Side-chain swaps in a minibinder against an Actinomycetes SDR family oxidoreductase

The target is an SDR family NAD(P)-dependent oxidoreductase from Actinomycetes, possibly just one domain of it.

Target sequence: MSRQASTWIITAASKGFGRALAEAALAAGDDVVAAVRRPESVVDLVHAYSDHFAVETFDASDSAGAPGLVRRTVDRFGHLDVVVDNAGRAIIGAAATDVTEPKRCAGWCS

Starting binder sequence: PRTVLLILPASYASVEPEVLRALVLLLRRRARPDARIVRLNSEEPPYGVGPPLTLERADVERDSRGRPRRVIFTVRDPRGRIETETVDLN

This is the structural model for those sequences.
Amino acid sequence: MSRQASTWIITAASKGFGRALAEAALAAGDDVVAAVRRPESVVDLVHAYSDHFAVETFDASDSAGAPGLVRRTVDRFGHLDVVVDNAGRAIIGAAATDVTEPKRCAGWCS
Amino acid sequence: PRTVLLILPASYASVEPEVLRALVLLLRRRARPDARIVRLNSEEPPYGVGPPLTLERADVERDSRGRPRRVIFTVRDPRGRIETETVDLN
């Protein structure tokens, strides 16, 4: 695990601003998990960035899937530093709190 | 050990590559060591995290040759309070 690189989750990262931000983070040497509806839309980034880029199939309206996404991100990269809610629902931010700081979230974040 | 949450308004869909690079630097900087996990537009108080941050604007300062030198980000918390953050590109 690397503690020098930041780890990102970016929703709606297949095109537009979210994709551009994902590419900028990867170019800066960070690790990115793209939460997208169609994983094939970012397969070129998987090939270009190898171990620094992961893709998750994720529907931004699906609150039930958010904790798993965060947990797998932390399992793979060791930490989660930035969540960019490009889909505007904020459900991944709440799941990130639950997974990364459970003692702070007990009874407060649910 | 905190996560920064940023909400991006739709008005930011088309930004320059230099602004994107500066935004990455800003968010990396805020993630360490003062990074916070925030809930945006929540009716419940955020616990263990700072206020949610919305990116309001980015202003590019350019040199005499038109090259970007600095980006000034304006962010808003959910109470409407405004912060500015500066990232040098030199």

All structures and binding effects described here were predicted by computation, and none was measured.

Step 1 applied R2Y/L27I to the starting design, the first template. Binder loop residue Arg2 had grazed target Asp81, while Leu27, in the first helix, lay against target Trp8 and Val82. The pair was predicted to be harmful. Ile27 kept both partners and Tyr2 made only faint contacts, but the binder shifted and its Leu6 lost a backbone hydrogen bond to target Val83. Poorer strand pairing may explain the loss.

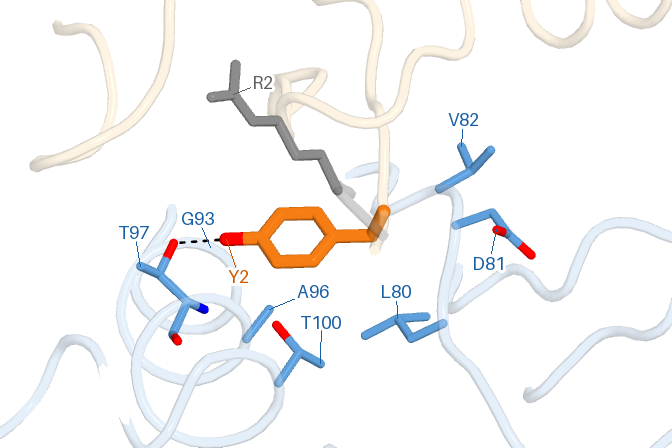
R2Y near target Leu80, Asp81 and Val82, with the old side chain in gray, the new one in orange and target residues in blue. Dashes in these pictures mark polar contacts in a single prediction; the text goes by what most predictions agree on, which may be fewer bonds.

Step 2 tried I7P/R28A. Ile7, in the binder's first strand, had brushed target Asp85, and helix residue Arg28 formed a salt bridge with target Asp30. These swaps were expected to reduce affinity. Ala28 could not make the bridge, Pro7 had no lasting contact, and the pose moved, breaking the backbone bond from binder Val4 to target Asp81. Either swap could be responsible, since proline lacks a backbone NH and tends to distort strands.

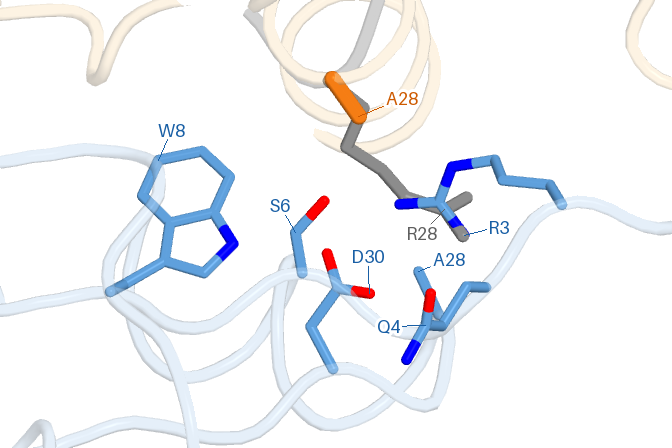
R28A with target Trp8, Ala28 and Asp30.

Step 3 was R2W/L8Y, replacing the binder's lightly engaged Arg2 and its strand residue Leu8, which rested on target Phe17 and Val84. The combination was predicted to be harmless, with no real gain, so the template stayed. In a shifted pose, Trp2 met target Val83, and Tyr8 hydrogen-bonded to target Asp85 and touched Arg104. The new contacts apparently just offset those given up.

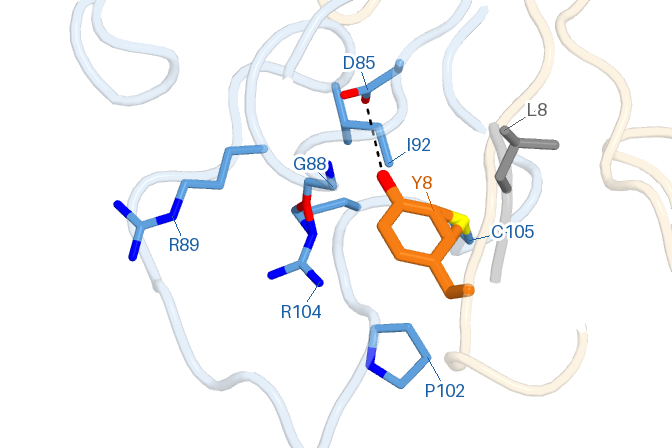
L8Y near target Asp85 and Arg104, with the old binder laid onto the new pose.

Step 4 combined I7L/L20K. Binder Ile7 had only skimmed target Asp85, whereas helix residue Leu20 sat against target Phe17, Ala20 and Leu21. The result was a large predicted loss, and the binder could no longer be placed reliably. A charged lysine on that nonpolar patch is the likelier culprit, though it was not tested alone.

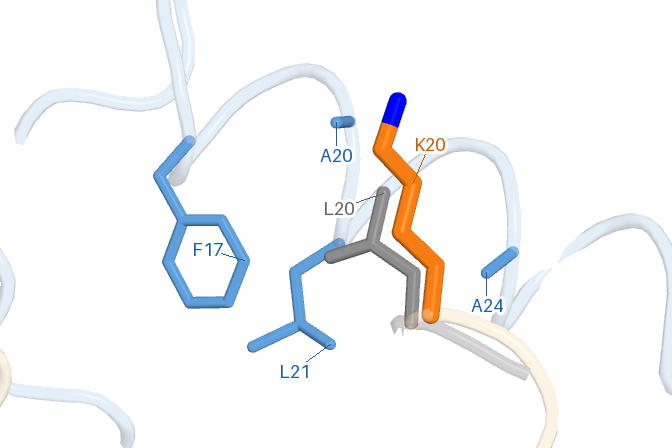
L20K beside target Phe17, Ala20, Leu21 and Ala24.

In step 5 the swaps were L6Y/V24G/L40R. The backbone of binder Leu6 had paired with target Val83 and Asp85, helix residue Val24 covered target Trp8, Ala24 and Ala25, and loop residue Leu40 just reached target Ala90. This set was predicted to be severely damaging. No dependable complex emerged to inspect. Glycine removes nonpolar surface and destabilizes helices, which may have mattered, but the other two swaps cannot be excluded.

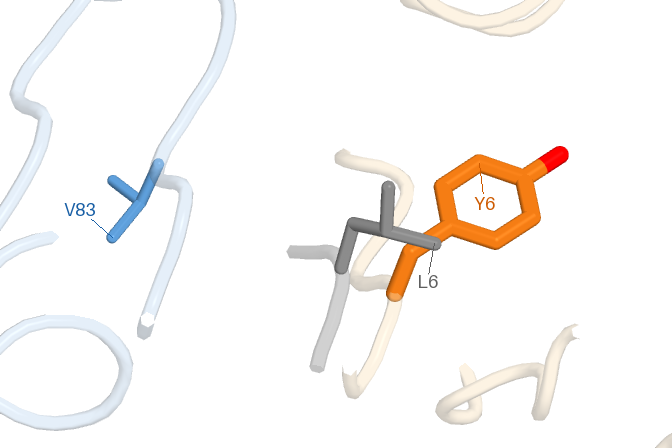
L6Y beside target Val83, with the variant laid onto the earlier design's pose.

Step 6, L20M/V24I, changed two binder helix residues: Leu20, on target Phe17, Ala20 and Leu21, and Val24, on target Trp8, Ala24 and Ala25. A drop in affinity was predicted. Both replacements kept their partners and Ile24 added target Leu21, although binder Ala31 left target Asp81. The contacts do not really explain the decline; perhaps longer side chains fit less snugly here.

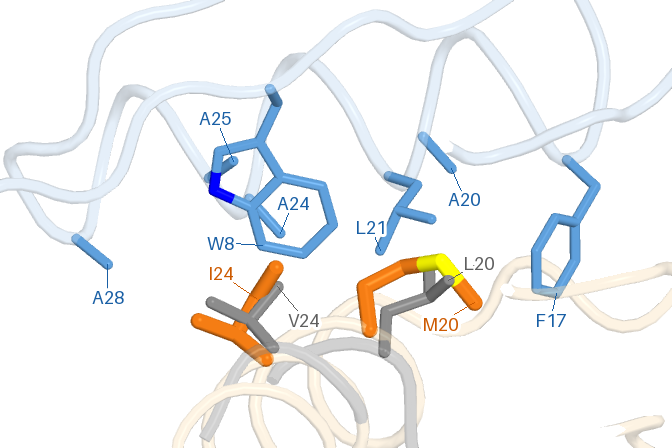
V24I and L20M against target Trp8, Phe17, Leu21 and Ala24.

Step 7 introduced R28E/A31G. Binder Arg28 had been paired with target Asp30, and Ala31, in the following loop, leaned on target Asp81. Affinity was expected to fall sharply, and no trustworthy binding mode was found. Glutamate would presumably repel the aspartate that arginine attracted, while glycine may also have loosened the loop.

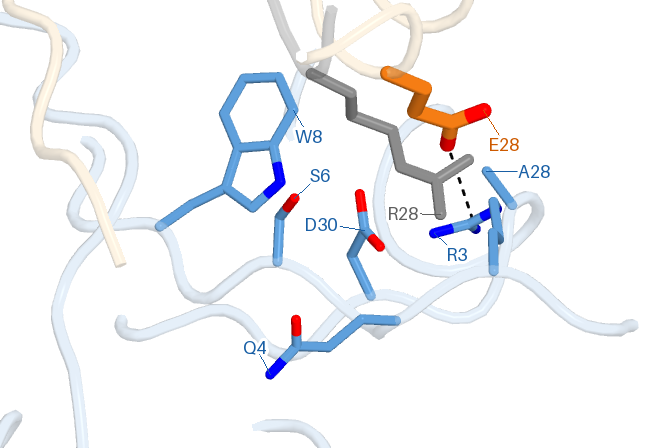
R28E with target Arg3, Trp8 and Asp30.

Step 8 made T3V/L5H. Binder Thr3, just before the first strand, had touched target Leu80, Asp81 and Val82 and hydrogen-bonded to the Leu80 backbone. Strand residue Leu5 lay on target Val83. The pair was predicted to be helpful and became the template. Val3 gave up the hydrogen bond but added target Val83, while His5 kept Val83, reached Ala90 and Gly93, and hydrogen-bonded to Asp85. The pose also shifted, bringing binder Pro9 and Leu55 onto target Phe17. Broader coverage probably helped, though neither swap can claim the credit alone.

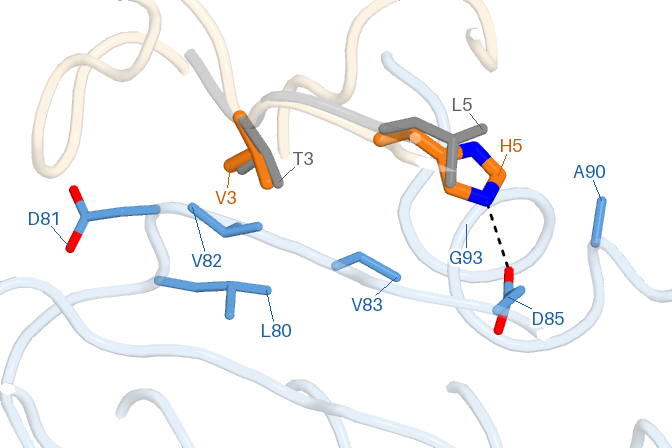
T3V and L5H along target Leu80 to Val83, with Asp85, Ala90 and Gly93.

Step 9 tested A35R/Y47F in the binder's loops, where Ala35 had no regular target partner and Tyr47 only grazed target Thr97. The swaps were predicted to be tolerated without benefit and were not kept. Arg35 stayed out of contact and Phe47 brushed target Thr100 and Glu101, so both positions seemed peripheral.

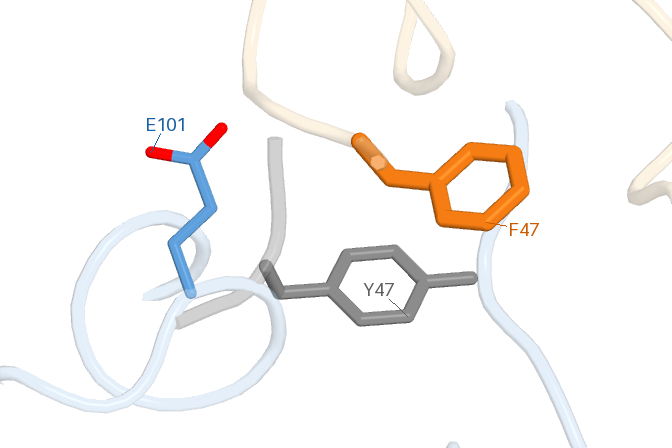
Y47F near target Glu101, with the old binder laid onto the new pose.

Step 10 was I7V/V24R. In this template, binder Ile7 touched target Ala87, and Val24 still covered target Trp8, Ala24 and Ala25. A steep loss of affinity was predicted. Val7 lost its hold, and Arg24 left both alanines and formed a salt bridge with target Asp30, while binder Arg28 lost its own. The new arginine seems to have sacrificed close nonpolar packing merely to take over an existing charge pair.

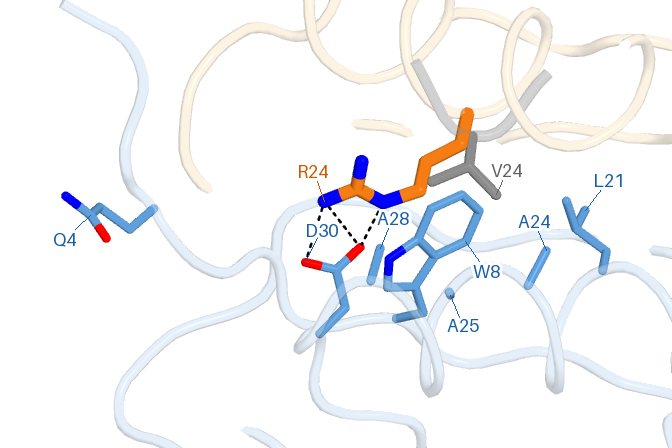
V24R among target Trp8, Ala24, Ala25, Ala28 and Asp30.

Step 11 brought Y12I/L23F/R32E. Binder loop residue Tyr12 had contacted target Gly16 and Phe17, helix residue Leu23 spanned target Phe17 and Leu21, and loop residue Arg32 lightly touched target Asp81. Together they were predicted to be very harmful. Ile12 and Phe23 each retained only Phe17, Glu32 had no stable partner, and binder Pro9 and Leu55 slid off Phe17. Thinner coverage of that patch is a plausible cause, as is an added negative charge near Asp81.

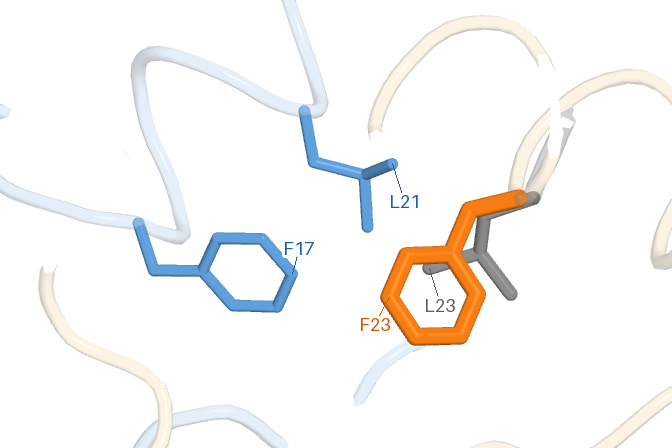
L23F next to target Phe17 and Leu21.

Step 12 tried L8A/E43A. Binder Leu8 had rested on target Phe17 and Val84, with backbone bonds to Asp85 and Ala87, while loop residue Glu43 made no consistent contact. Predicted affinity was essentially unchanged, and the template stood. Ala8 still touched Phe17, picked up Asn86 and kept the Asp85 bond, and binder Leu6 took over Val84. The backbone at position 8 may matter more than side-chain size.

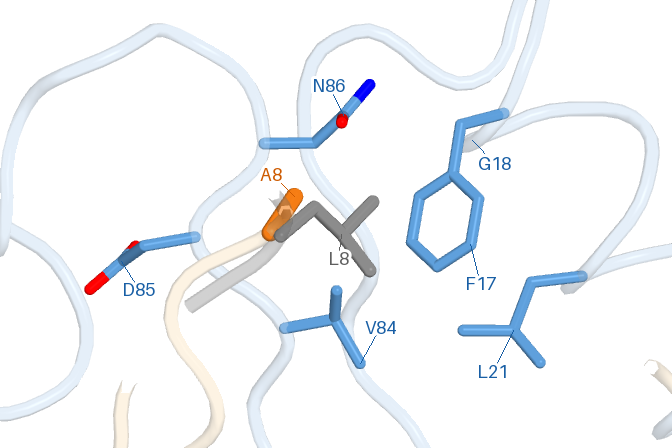
L8A with target Phe17, Val84, Asp85 and Asn86.

Step 13 applied L20P/R28K to the binder helix. Leu20 was now touching target Phe17 and Ala20. Arg28 bridged to target Asp30 and bonded to the backbone of target Ala28, but also sat close to the like-charged target Arg3. The pair was expected to enhance affinity and was adopted as the template. Pro20 contacted Phe17, Ala20 and Leu21, and Lys28 kept the salt bridge without crowding Arg3. Reduced repulsion could explain the gain, as could a compact proline near the helix start, where it is usually accommodated.

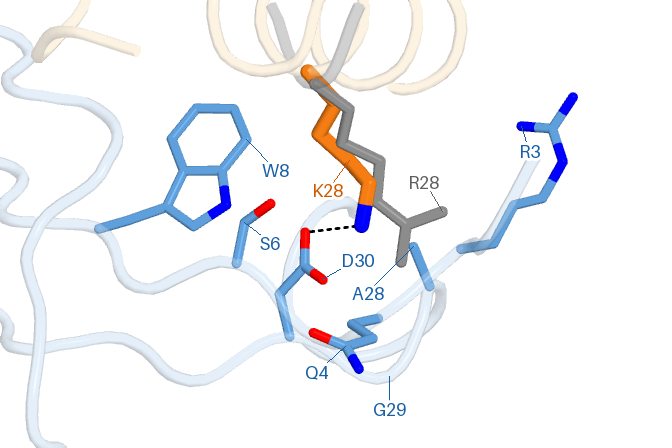
R28K with target Arg3, Ala28 and Asp30.

Step 14 was L8I/R32K. Binder Leu8 lay on target Phe17, Val84 and Asn86, with backbone bonds to Asp85 and Gly88. Arg32 touched target Gln4 and hydrogen-bonded to the Ala5 backbone. The change was predicted to be neutral and was set aside. Ile8 reproduced all of leucine's contacts, while Lys32 only skimmed target Arg3 and Gln4, suggesting that the lost hydrogen bond contributed little.

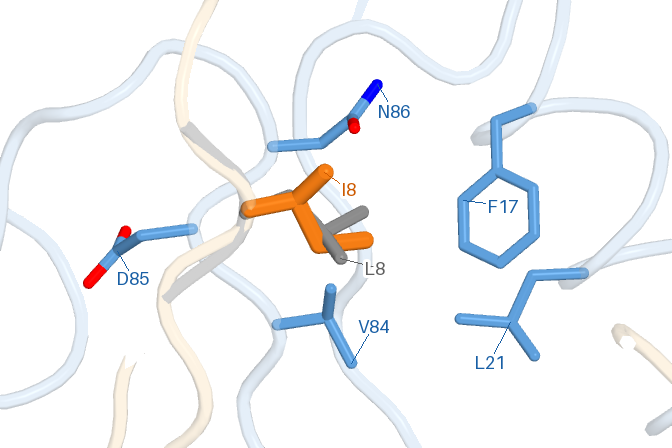
L8I beside target Phe17, Val84 and Asn86.

Step 15 combined P20I/K28Y/R32L. Binder Pro20 had sat on target Phe17, Ala20 and Leu21, Lys28 was paired with target Asp30, and Arg32 engaged target Gln4 and Ala5. The trio produced a major predicted loss. Ile20 kept the same partners, but Tyr28 replaced the salt bridge with a hydrogen bond and a contact with target Trp8, and Leu32 disengaged as the pose moved. Removing two positive charges from this end of the interface probably hurt.

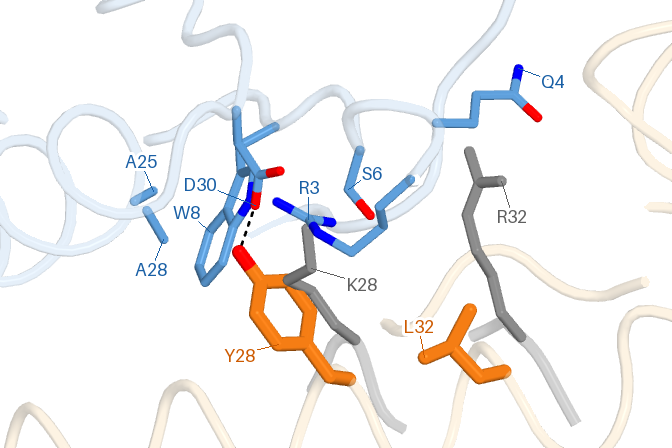
K28Y and R32L near target Gln4, Trp8 and Asp30.

Step 16 made A10P/Y12F/Y47N, all in binder loops. Ala10 had grazed target Gly88, Tyr12 lay against target Phe17, and Tyr47 brushed target Thr100. The set was predicted to be advantageous and was carried forward. Pro10 and Phe12 kept the same partners, and Asn47 made no persistent contact. The contacts do not account for this gain, though a stiffer loop or a less polar ring beside Phe17 might.

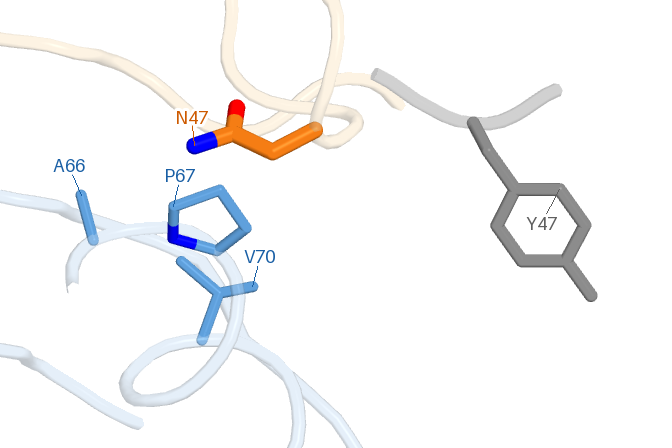
Y47N with target Ala66, Pro67 and Val70, the old binder laid onto the new pose.

That design was the best overall. It carried T3V/L5H/A10P/Y12F/L20P/R28K/Y47N, had a confidently modelled interface, and was predicted to bind far better than the start.

Final binder sequence: PRVVHLILPPSFASVEPEVPRALVLLLKRRARPDARIVRLNSEEPPNGVGPPLTLERADVERDSRGRPRRVIFTVRDPRGRIETETVDLN

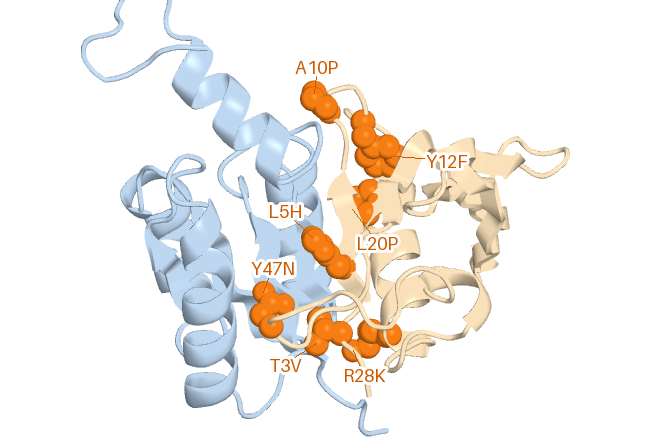
The whole final complex, with the target in pale blue, the binder in pale orange and side chains that differ from the start as orange spheres.

The predictions favor a binder that pairs a strand with the target's backbone at Asp81, Val83 and Asp85, here through binder positions 4, 6 and 8. Valine at 3 and histidine at 5 suited that edge together, although the histidine's hydrogen bond did not persist in the final model. Position 8 accepted several side chains.

They also favor nonpolar cover for target Phe17, Leu21, Trp8 and the nearby alanines, supplied by binder Phe12, Pro20, Leu23, Val24 and Leu27. Compact residues fared best at 20 and 24. Position 28 appears to need a positive charge facing target Asp30, with lysine in the best design.

The predictions argue against charges at binder positions 20 and 24, glycine at 24, proline within the pairing strand, and neutral or acidic residues at 28. Since every step changed several residues, each of these preferences remains an inference.